The starting design was a nanobody (VHH) that sat against an alphaproteobacterial N-acetyltransferase using its CDR3 loop and the neighbouring framework face. All structures and outcomes here were computed by structure prediction, and none was confirmed by experiment.

Target sequence: MGKSKGEPANRHPWGSVRDNPEFSRFELDIDGETALAYYRIDNDVMVFTSTQTPPKLRGQGVASELIRNALEFARARGLKVQGDCAFVADYVEKHPEYQDLLP

Starting nanobody: EVQLVESGGGVVQPGRSLRLSCAASGFTISKSDMSWVRQAPGKGLEWIGDISSSGSTEYNPSLKSLVTISRDDSTNTLYLQMNSLRAEDTAIYYCAKYPYDFFDIFDLWGKGTLVTVSS

The predicted pose of the binder on its target:
């Protein structure tokens, strides 16, 4: 992952990513908004179906942070992963450290 | 060197309009997806809008009626027009560039230009 050149230094810290199995999604609260990554679990594969970033938070790497934590969550539970949404598929392609999670 | 430099900030009275400029060097803005973002004092970053390489624009719905993004390919310059400015529009305004194949993270930011809306 390439670093952002010139990023503002006074960025507010983000909250923690949480799993919400009731709604089958990961959640990240930032600045009064919530970013979401929906999934389903097929056998022992976590399949990511969509991501939703509030417009206010676009461009700040929110979806990337959400997915990074979700992938670590899947790893910790011994799940494989599949990106049915384009964002997650692209993220895994660009991050070799998560390619061992592909079925 | 690849860089973005914003200008046009300053102190303006409420109700006035202001146009900010973003001069790009080291790459061609018409072949990139570009954005404007702002940060008010003590607040988080707020996305204002994008202009794609094709020239299509998209705006934060809360700001859509107040802002217009355009560019001048002959001068490699991105613009932000802001109308009906209010005290809450006081912020540092940044232009930013998306990487070629992904829109979640900016890979280049300008230095920012301060706009203060005050009577």
């Amino acid at each position: 992952m390439g670093k952002s050149k010139g990023e503002p230094a006074n960025r507010h810290p983000w909250g923690s990513v949480r799993d919400n199995p009731e709604f089958s999604r990961f959640e990240l609260d930032i600045d009064g908004e919530t970013a979401l990554a929906y999934y389903r679990i097929d056998n022992d594969v976590m399949v990511f179906t969509s991501t939703q970033t509030p417009p206010k938070l676009r461009g700040q790497g929110v979806a990337s942070e959400l997915i990074r934590n979700a992938l670590e969550f899947a790893r910790a539970r011994g799940l494989k992963v599949q990106g049915d949404c384009a964002f997650v598929a692209d993220y895994v392609e660009k991050h070799p450290e998560y390619q061992d999670l592909l079925p | 060197e690849v860089q973005l430099v914003e200008s046009g900030g300053g102190v303006v009275q409420p109700g006035r309009s202001l146009r900010l400029s973003c001069a790009a060097s080291g790459f061609t803005i018409s072949k990139s997806d570009m954005s404007w973002v702002r940060q008010a004092p003590g607040k988080g970053l707020e996305w204002i809008g994008d202009i794609s390489s094709s020239g299509s624009t998209e705006y934060n719905p809360s700001l859509k009626s107040l802002v217009t993004i355009s560019r001048d390919d002959s001068t490699n310059t991105l613009y932000l027009q802001m109308n009906s400015l209010r005290a809450e529009d006081t912020a540092i305004y940044y232009c930013a560039k998306y990487p070629y194949d992904f829109f979640d993270i900016f890979d280049l930011w300008g230095k920012g230009t301060l706009v203060t809306v005050s009577s």

Numbering runs sequentially along each chain, without an antibody scheme. The binder's CDR3 lay along the target loop at Gly59 to Gly61 and reached the helical residues Phe87, Asp90 and Lys94. The end of CDR3 and binder Trp109 met the target's N-terminal segment, Ser4 to Pro8. In the framework, Leu45, Trp47 and Pro61 together covered target Pro8, Pro55, Lys56, Arg58 and Gln60. Each candidate was compared with the working design, the best one so far, which at first was this nanobody.

The first candidate combined F106W and L108H. Binder Phe106 had rested on target Gly59 and made backbone hydrogen bonds to it and to Ser4, while Leu108 had leaned on target Lys5. Predicted binding was reduced, and no reliable pose emerged. The larger ring may have fitted poorly, or histidine may have been a poor substitute for leucine's nonpolar surface.

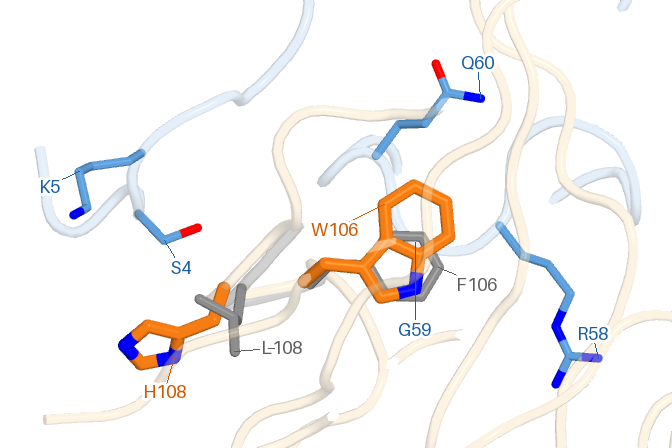
F106W and L108H are shown near target Ser4, Lys5 and Gly59, with old side chains gray, new ones orange and target residues blue. Here and below, any dashes link polar atoms that lie close in one sampled model; the discussion ignores those that don't recur across predictions.

D104K came together with I105V. Binder Asp104 had hydrogen-bonded to target Gln60, Gly61, Ala63 and Ser64 and touched Phe87, and Ile105 had lain against target Gly61. The candidate underperformed in silico, with an uncertain placement. Backbone NH groups at the start of a helix, where Ala63 and Ser64 sat, generally suit a carboxylate. Lysine could not have accepted their hydrogen bonds, though the valine may also have contributed.

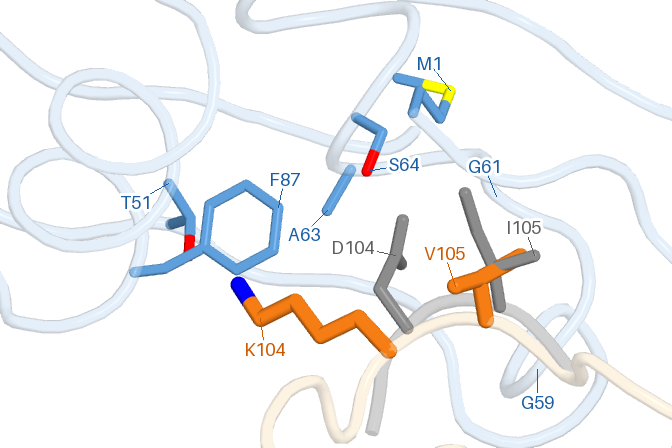
D104K and I105V are laid onto the earlier pose near target Gly61, Ala63 and Ser64.

F102P replaced a CDR3 ring that had rested against target Phe87 and Asp90. Predicted binding was reduced, and the new contacts could not be assigned. Proline restricts the backbone and lacks an amide hydrogen, so it may have distorted the loop.

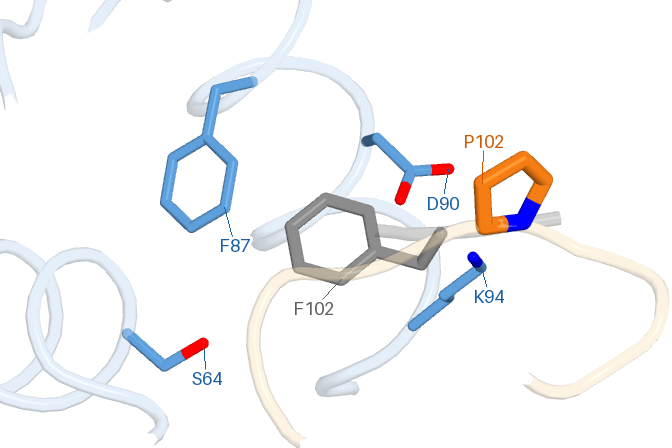
F102P is overlaid on the earlier pose beside target Phe87 and Asp90.

The next candidate paired F103Q with D107S. Binder Phe103 had only grazed target Gly59, whereas Asp107 had shared a backbone hydrogen bond with target Lys5. This pair underperformed in silico and gave no dependable pose. Neither old side chain had made a substantial contact, so an effect on loop shape or charge was possible.

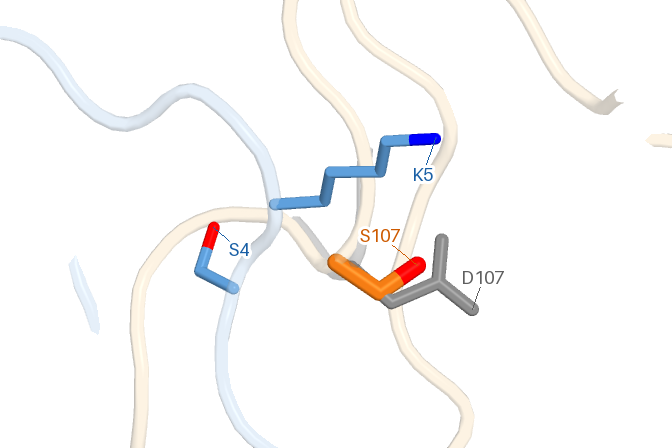
D107S is placed on the earlier pose near target Ser4 and Lys5.

L108D put an acid where the binder's leucine had touched target Lys5. The result was reduced predicted binding, without a settled placement. An acid beside a lysine can look attractive, but much of lysine's side chain is hydrocarbon, which leucine probably matched better.

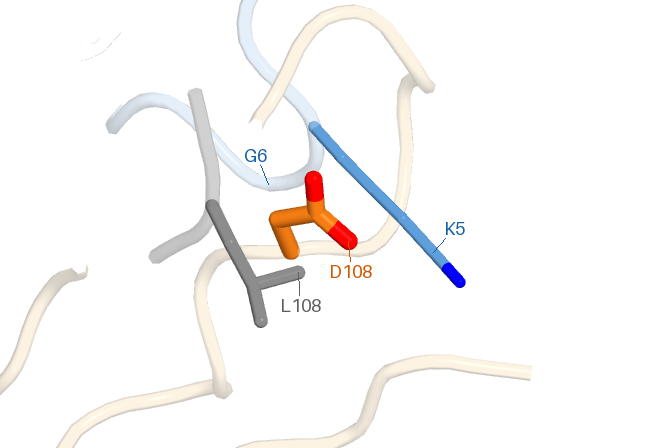
L108D appears on the earlier pose beside target Lys5 and Gly6.

In CDR2, E58Y replaced the glutamate that had formed a salt bridge with target Arg58. The candidate underperformed in silico, and its contacts were unresolved. The lost charge pair was the likely cost, since neutral tyrosine cannot form a salt bridge.

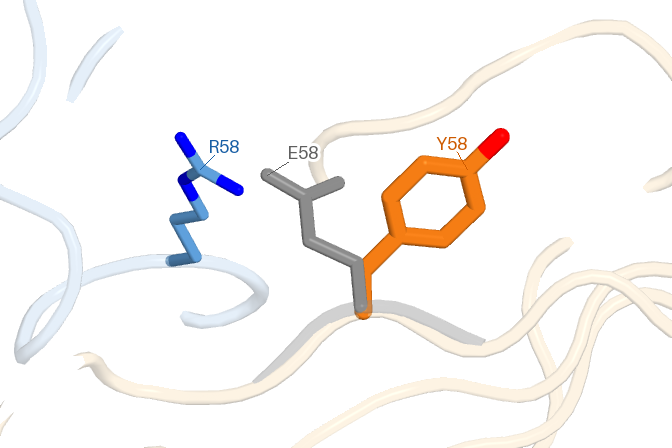
E58Y is laid onto the earlier pose next to target Arg58.

P99D and F106Y both lay in CDR3. Pro99 had made no consistent target contact, while Phe106 had met target Ser4 and Gly59. Predicted binding was reduced, leaving no trustworthy pose. Removing the proline may have loosened the loop, or the added hydroxyl may have been hard to accommodate.

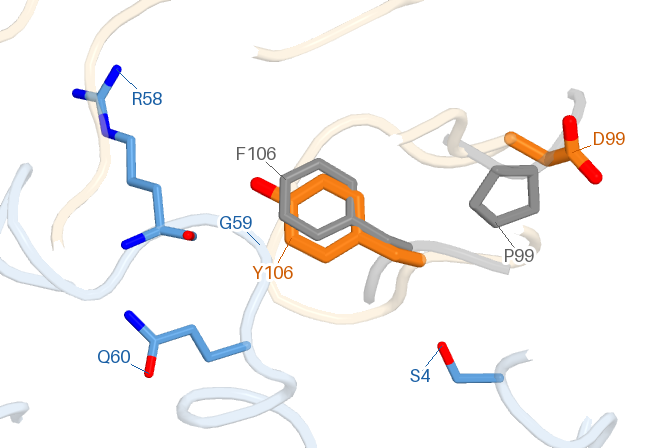
P99D and F106Y are overlaid on the earlier pose with target Ser4, Arg58 and Gly59.

F102L and F106M exchanged two binder rings for nonaromatic hydrophobic side chains. The first ring had touched target Phe87 and Asp90, and the second target Gly59. The candidate underperformed in silico and could not be placed with confidence. Altered packing was plausible, but it could not be traced to either edit.

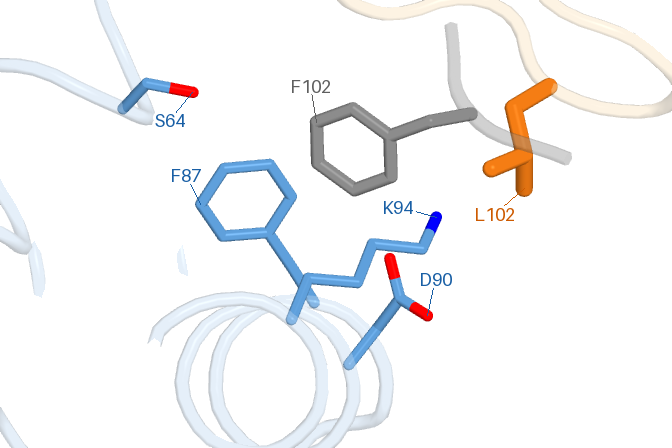
F102L is shown on the earlier pose near target Phe87, Asp90 and Lys94.

F102H and D104A changed the binder ring beside target Phe87 and Asp90 and the carboxylate bonded to target Ala63 and Ser64. Predicted binding was reduced, with no clear pose. Alanine's methyl group cannot accept hydrogen bonds, which offered one explanation, although the histidine's share was unknown.

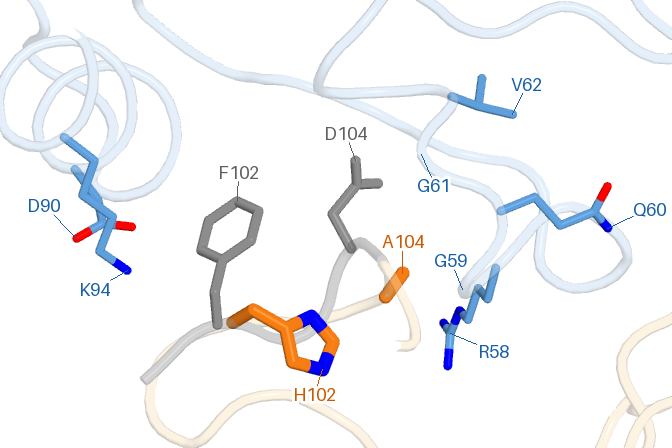
F102H and D104A are laid onto the earlier pose with target Arg58 to Val62, Asp90 and Lys94.

I105L moved a branch in the binder side chain that had contacted target Gly61. It underperformed in silico, and the placement became uncertain. The two residues have the same size and similar hydrophobicity, and the contacts did not explain the loss.

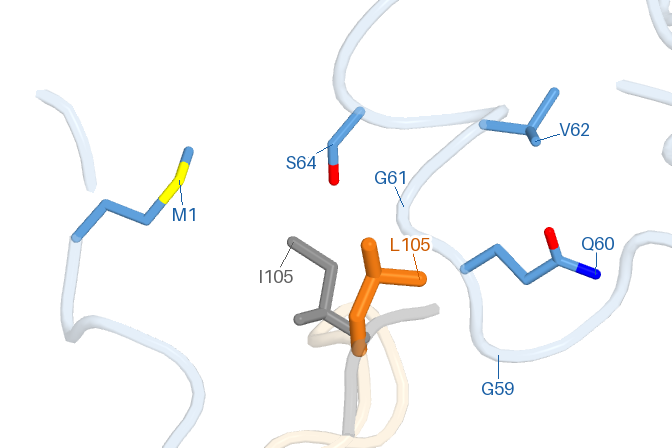
I105L is placed on the earlier pose near target Gln60 and Gly61.

D107S was then made alone, at the binder position whose backbone had bonded to target Lys5. Predicted binding was reduced, so this edit was costly even without F103Q. No reliable contacts were available. Serine can make the same backbone bond, suggesting that aspartate's charge helped near the target's lysine-rich N-terminus.

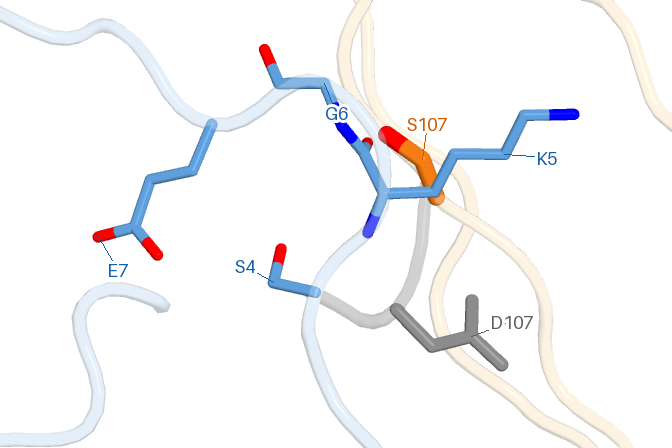
D107S is overlaid on the earlier pose beside target Ser4 to Glu7.

D104T and L108I introduced two beta-branched residues. Binder Asp104 had bonded to the target from Gln60 to Ser64, and Leu108 had rested on target Lys5. The pair underperformed in silico without yielding a firm pose. Threonine's hydroxyl may have replaced the carboxylate only in part, or isoleucine may have disturbed the packing.

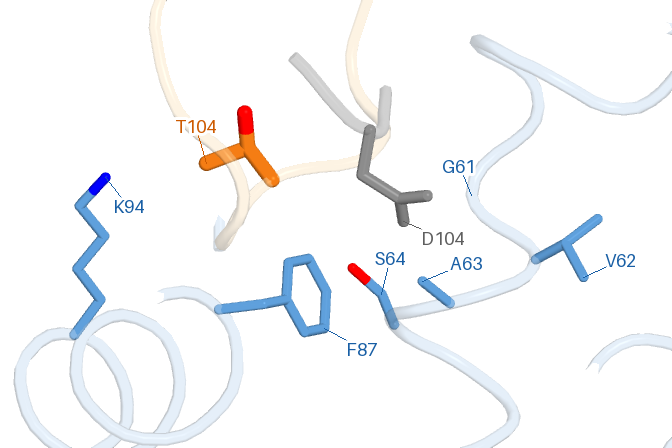
D104T appears on the earlier pose near target Ala63, Ser64 and Phe87.

F106K and L108E placed charges where the binder's phenylalanine had covered target Gly59 and its leucine had touched target Lys5. Predicted binding was reduced, and the complex was poorly defined. Charged groups are costly to remove from water, so either could have been unfavorable at these packing sites.

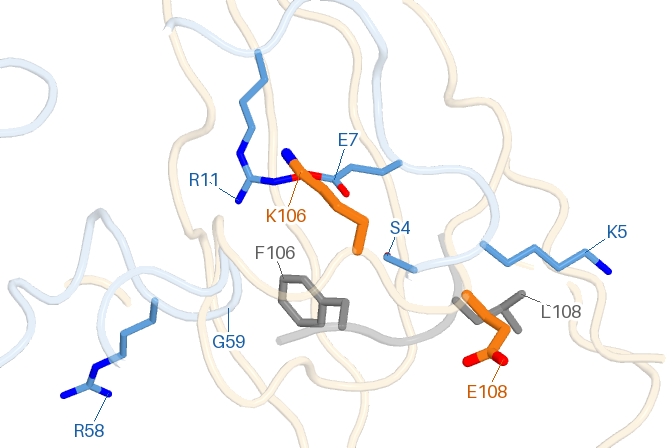
F106K and L108E are laid onto the earlier pose near target Ser4, Lys5 and Gly59.

D33R in CDR1 was combined with F102Y in CDR3. Asp33 had made no consistent target contact, and Phe102 had lain against target Phe87 and Asp90. Predicted binding was greatly improved, and both edits entered the working design. Binder Tyr102 hydrogen-bonded to target Ser64 and contacted Phe87 and Lys94, while binder Ile105 gained a contact with target Gln60. The new hydroxyl may have helped seat the loop. Arg33 had no steady partner on the target, but its reversed charge could have acted indirectly, so neither edit could take the credit alone.

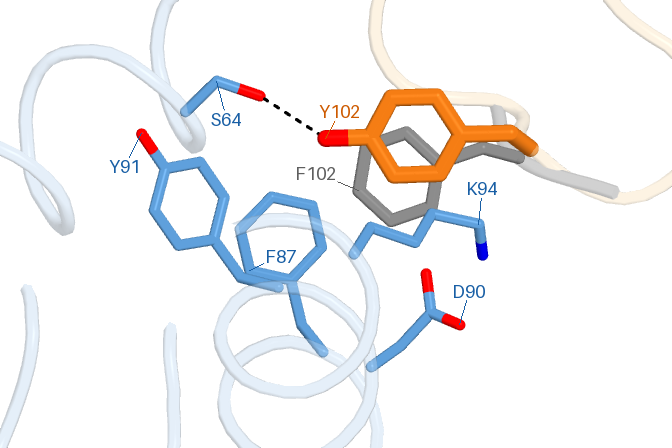
F102Y is shown with target Ser64, Phe87, Asp90 and Lys94.

On this background, I105R replaced the isoleucine lying against target Gln60 and Gly61. The candidate outperformed the working design in silico and took its place. Binder Arg105 kept both contacts, formed a salt bridge with target Glu7 and hydrogen-bonded to the backbone of target Gly2. Binder Trp109 also regained the hydrogen bond to target Ser4 seen at the start. Arginine probably suited the site because its long stem preserved the packing while its charged tip reached the N-terminal segment.

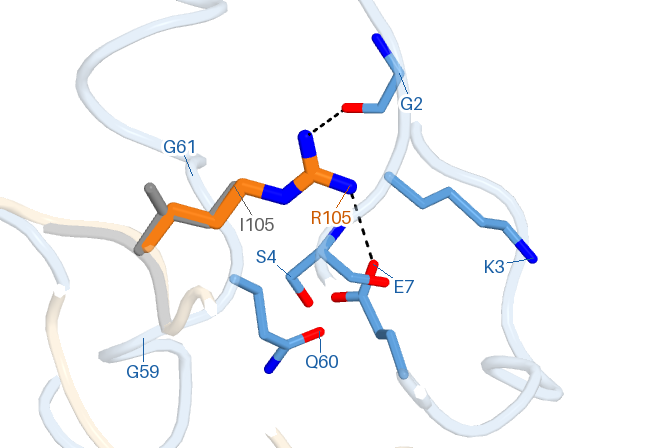
I105R is shown with target Gly2, Glu7, Gln60 and Gly61.

F106D substituted a short acid for the binder residue that had covered target Gly59 and made backbone bonds to it and to Ser4. Predicted binding was sharply reduced, and no credible pose remained. Glycine leaves the backbone exposed to a flat ring, and aspartate probably lost that packing while bringing a charge into the interface.

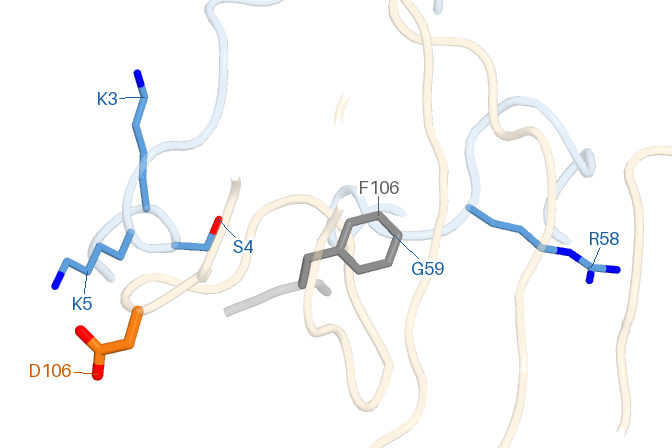
F106D is overlaid on the earlier pose near target Ser4, Arg58 and Gly59.

Y102M replaced the binder tyrosine, which in the current working design only brushed target Phe87, Asp90 and Lys94. Predicted binding was essentially unchanged, and the working design kept its tyrosine. Met102 made only glancing contact with target Ser64 and Lys94. With Arg33 and Arg105 present, the binder apparently depended little on a ring or hydroxyl here.

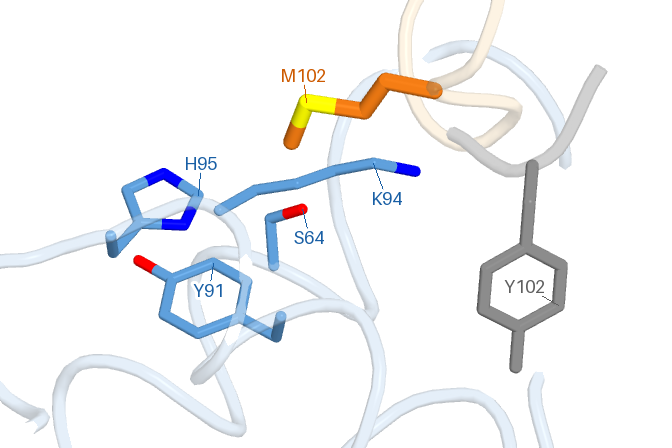
Y102M is shown near target Ser64 and Lys94, with the old binder laid onto the new pose.

R105D was paired with D107Y. Binder Arg105 had engaged target Gly2, Glu7, Gln60 and Gly61, and Asp107 had bonded to the backbone of target Lys5. The candidate underperformed in silico by a wide margin, with its placement unresolved. An acid at position 105 would have lost the salt bridge and might have repelled Glu7, though removing Asp107 had also been costly before.

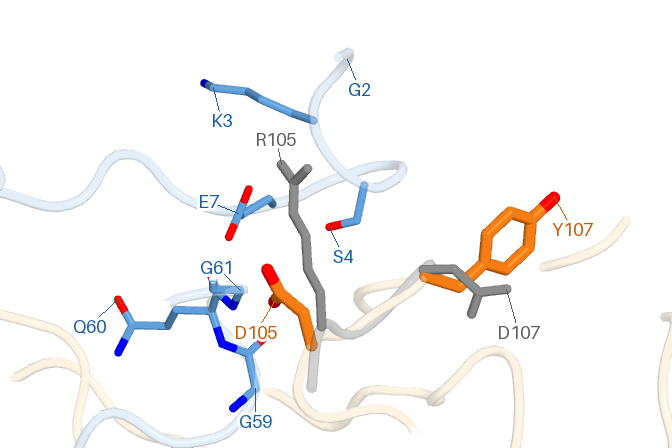
R105D and D107Y are laid onto the earlier pose near target Gly2, Ser4, Glu7 and Gln60.

Y102W came with R105H. Binder Tyr102 had lightly touched target Phe87, Asp90 and Lys94, while Arg105 had lain on target Gln60 and Gly61 and reached Gly2 and Glu7. Predicted binding was reduced, and neither edit was kept. Trp102 rested on target Ala86, and His105 still met target Gln60 and Gly61 but made no bonds to Gly2 or Glu7. Elsewhere, binder Asp104 gained a hydrogen bond to the backbone of target Val62, and binder Gly44 lost one to target His12. The shorter, mostly neutral histidine may have accounted for the drop, although the tryptophan's part could not be separated.

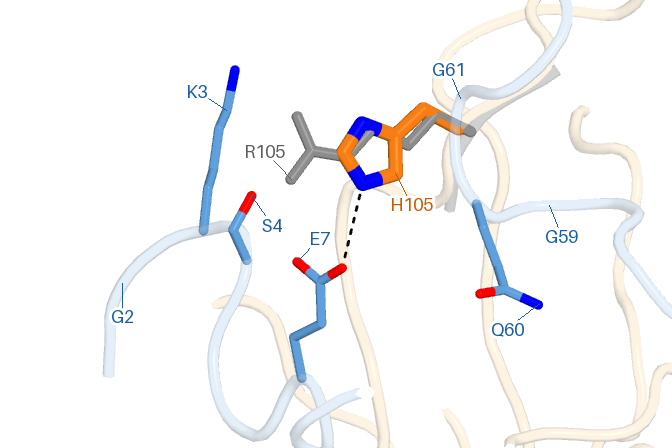
R105H is shown with target Gly2, Glu7, Gln60 and Gly61.

The best design overall carried D33R, F102Y and I105R. It far outperformed the starting nanobody in silico, and its interface was predicted with moderate confidence.

Final nanobody: EVQLVESGGGVVQPGRSLRLSCAASGFTISKSRMSWVRQAPGKGLEWIGDISSSGSTEYNPSLKSLVTISRDDSTNTLYLQMNSLRAEDTAIYYCAKYPYDYFDRFDLWGKGTLVTVSS

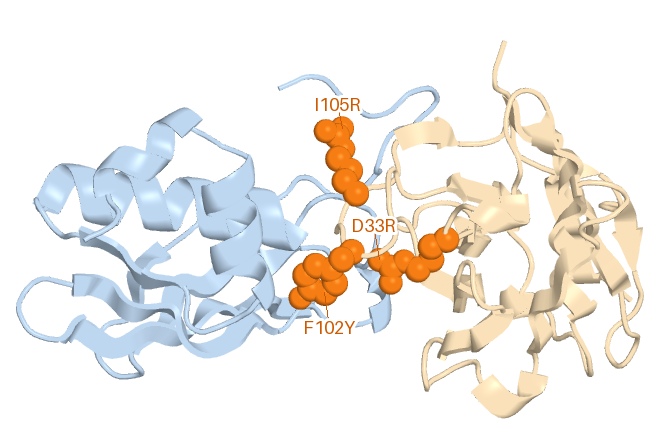
The whole final complex is shown with the target pale blue, the binder pale orange and the side chains changed by D33R, F102Y and I105R as orange spheres.

For this target, the predictions favored a CDR3 that engaged both the stretch from Gly59 to Ser64 and the N-terminal segment. Binder positions 104 to 108 carried much of that interface. Position 104 appeared to need an aspartate to accept hydrogen bonds at target Ala63 and Ser64, and 105 did best with a long, positive arginine reaching target Glu7. The preferred residues after it were phenylalanine at 106 over target Gly59, aspartate at 107 near target Lys5, and a nonpolar leucine at 108 against the same lysine. Outside CDR3, the predictions favored keeping the acid at binder position 58 opposite target Arg58. Framework residues Leu45, Trp47 and Trp109 supplied further packing but were never varied.

Binder Arg33 and Tyr102 were favored as a pair, although methionine later served about equally well at 102. The single edits to avoid were an acid at 106 or 108, proline at 102, leucine at 105, and the loss of the acid at 58 or 107. Every candidate that replaced Asp104 or Phe106 also had reduced predicted binding, though most of those carried a second edit.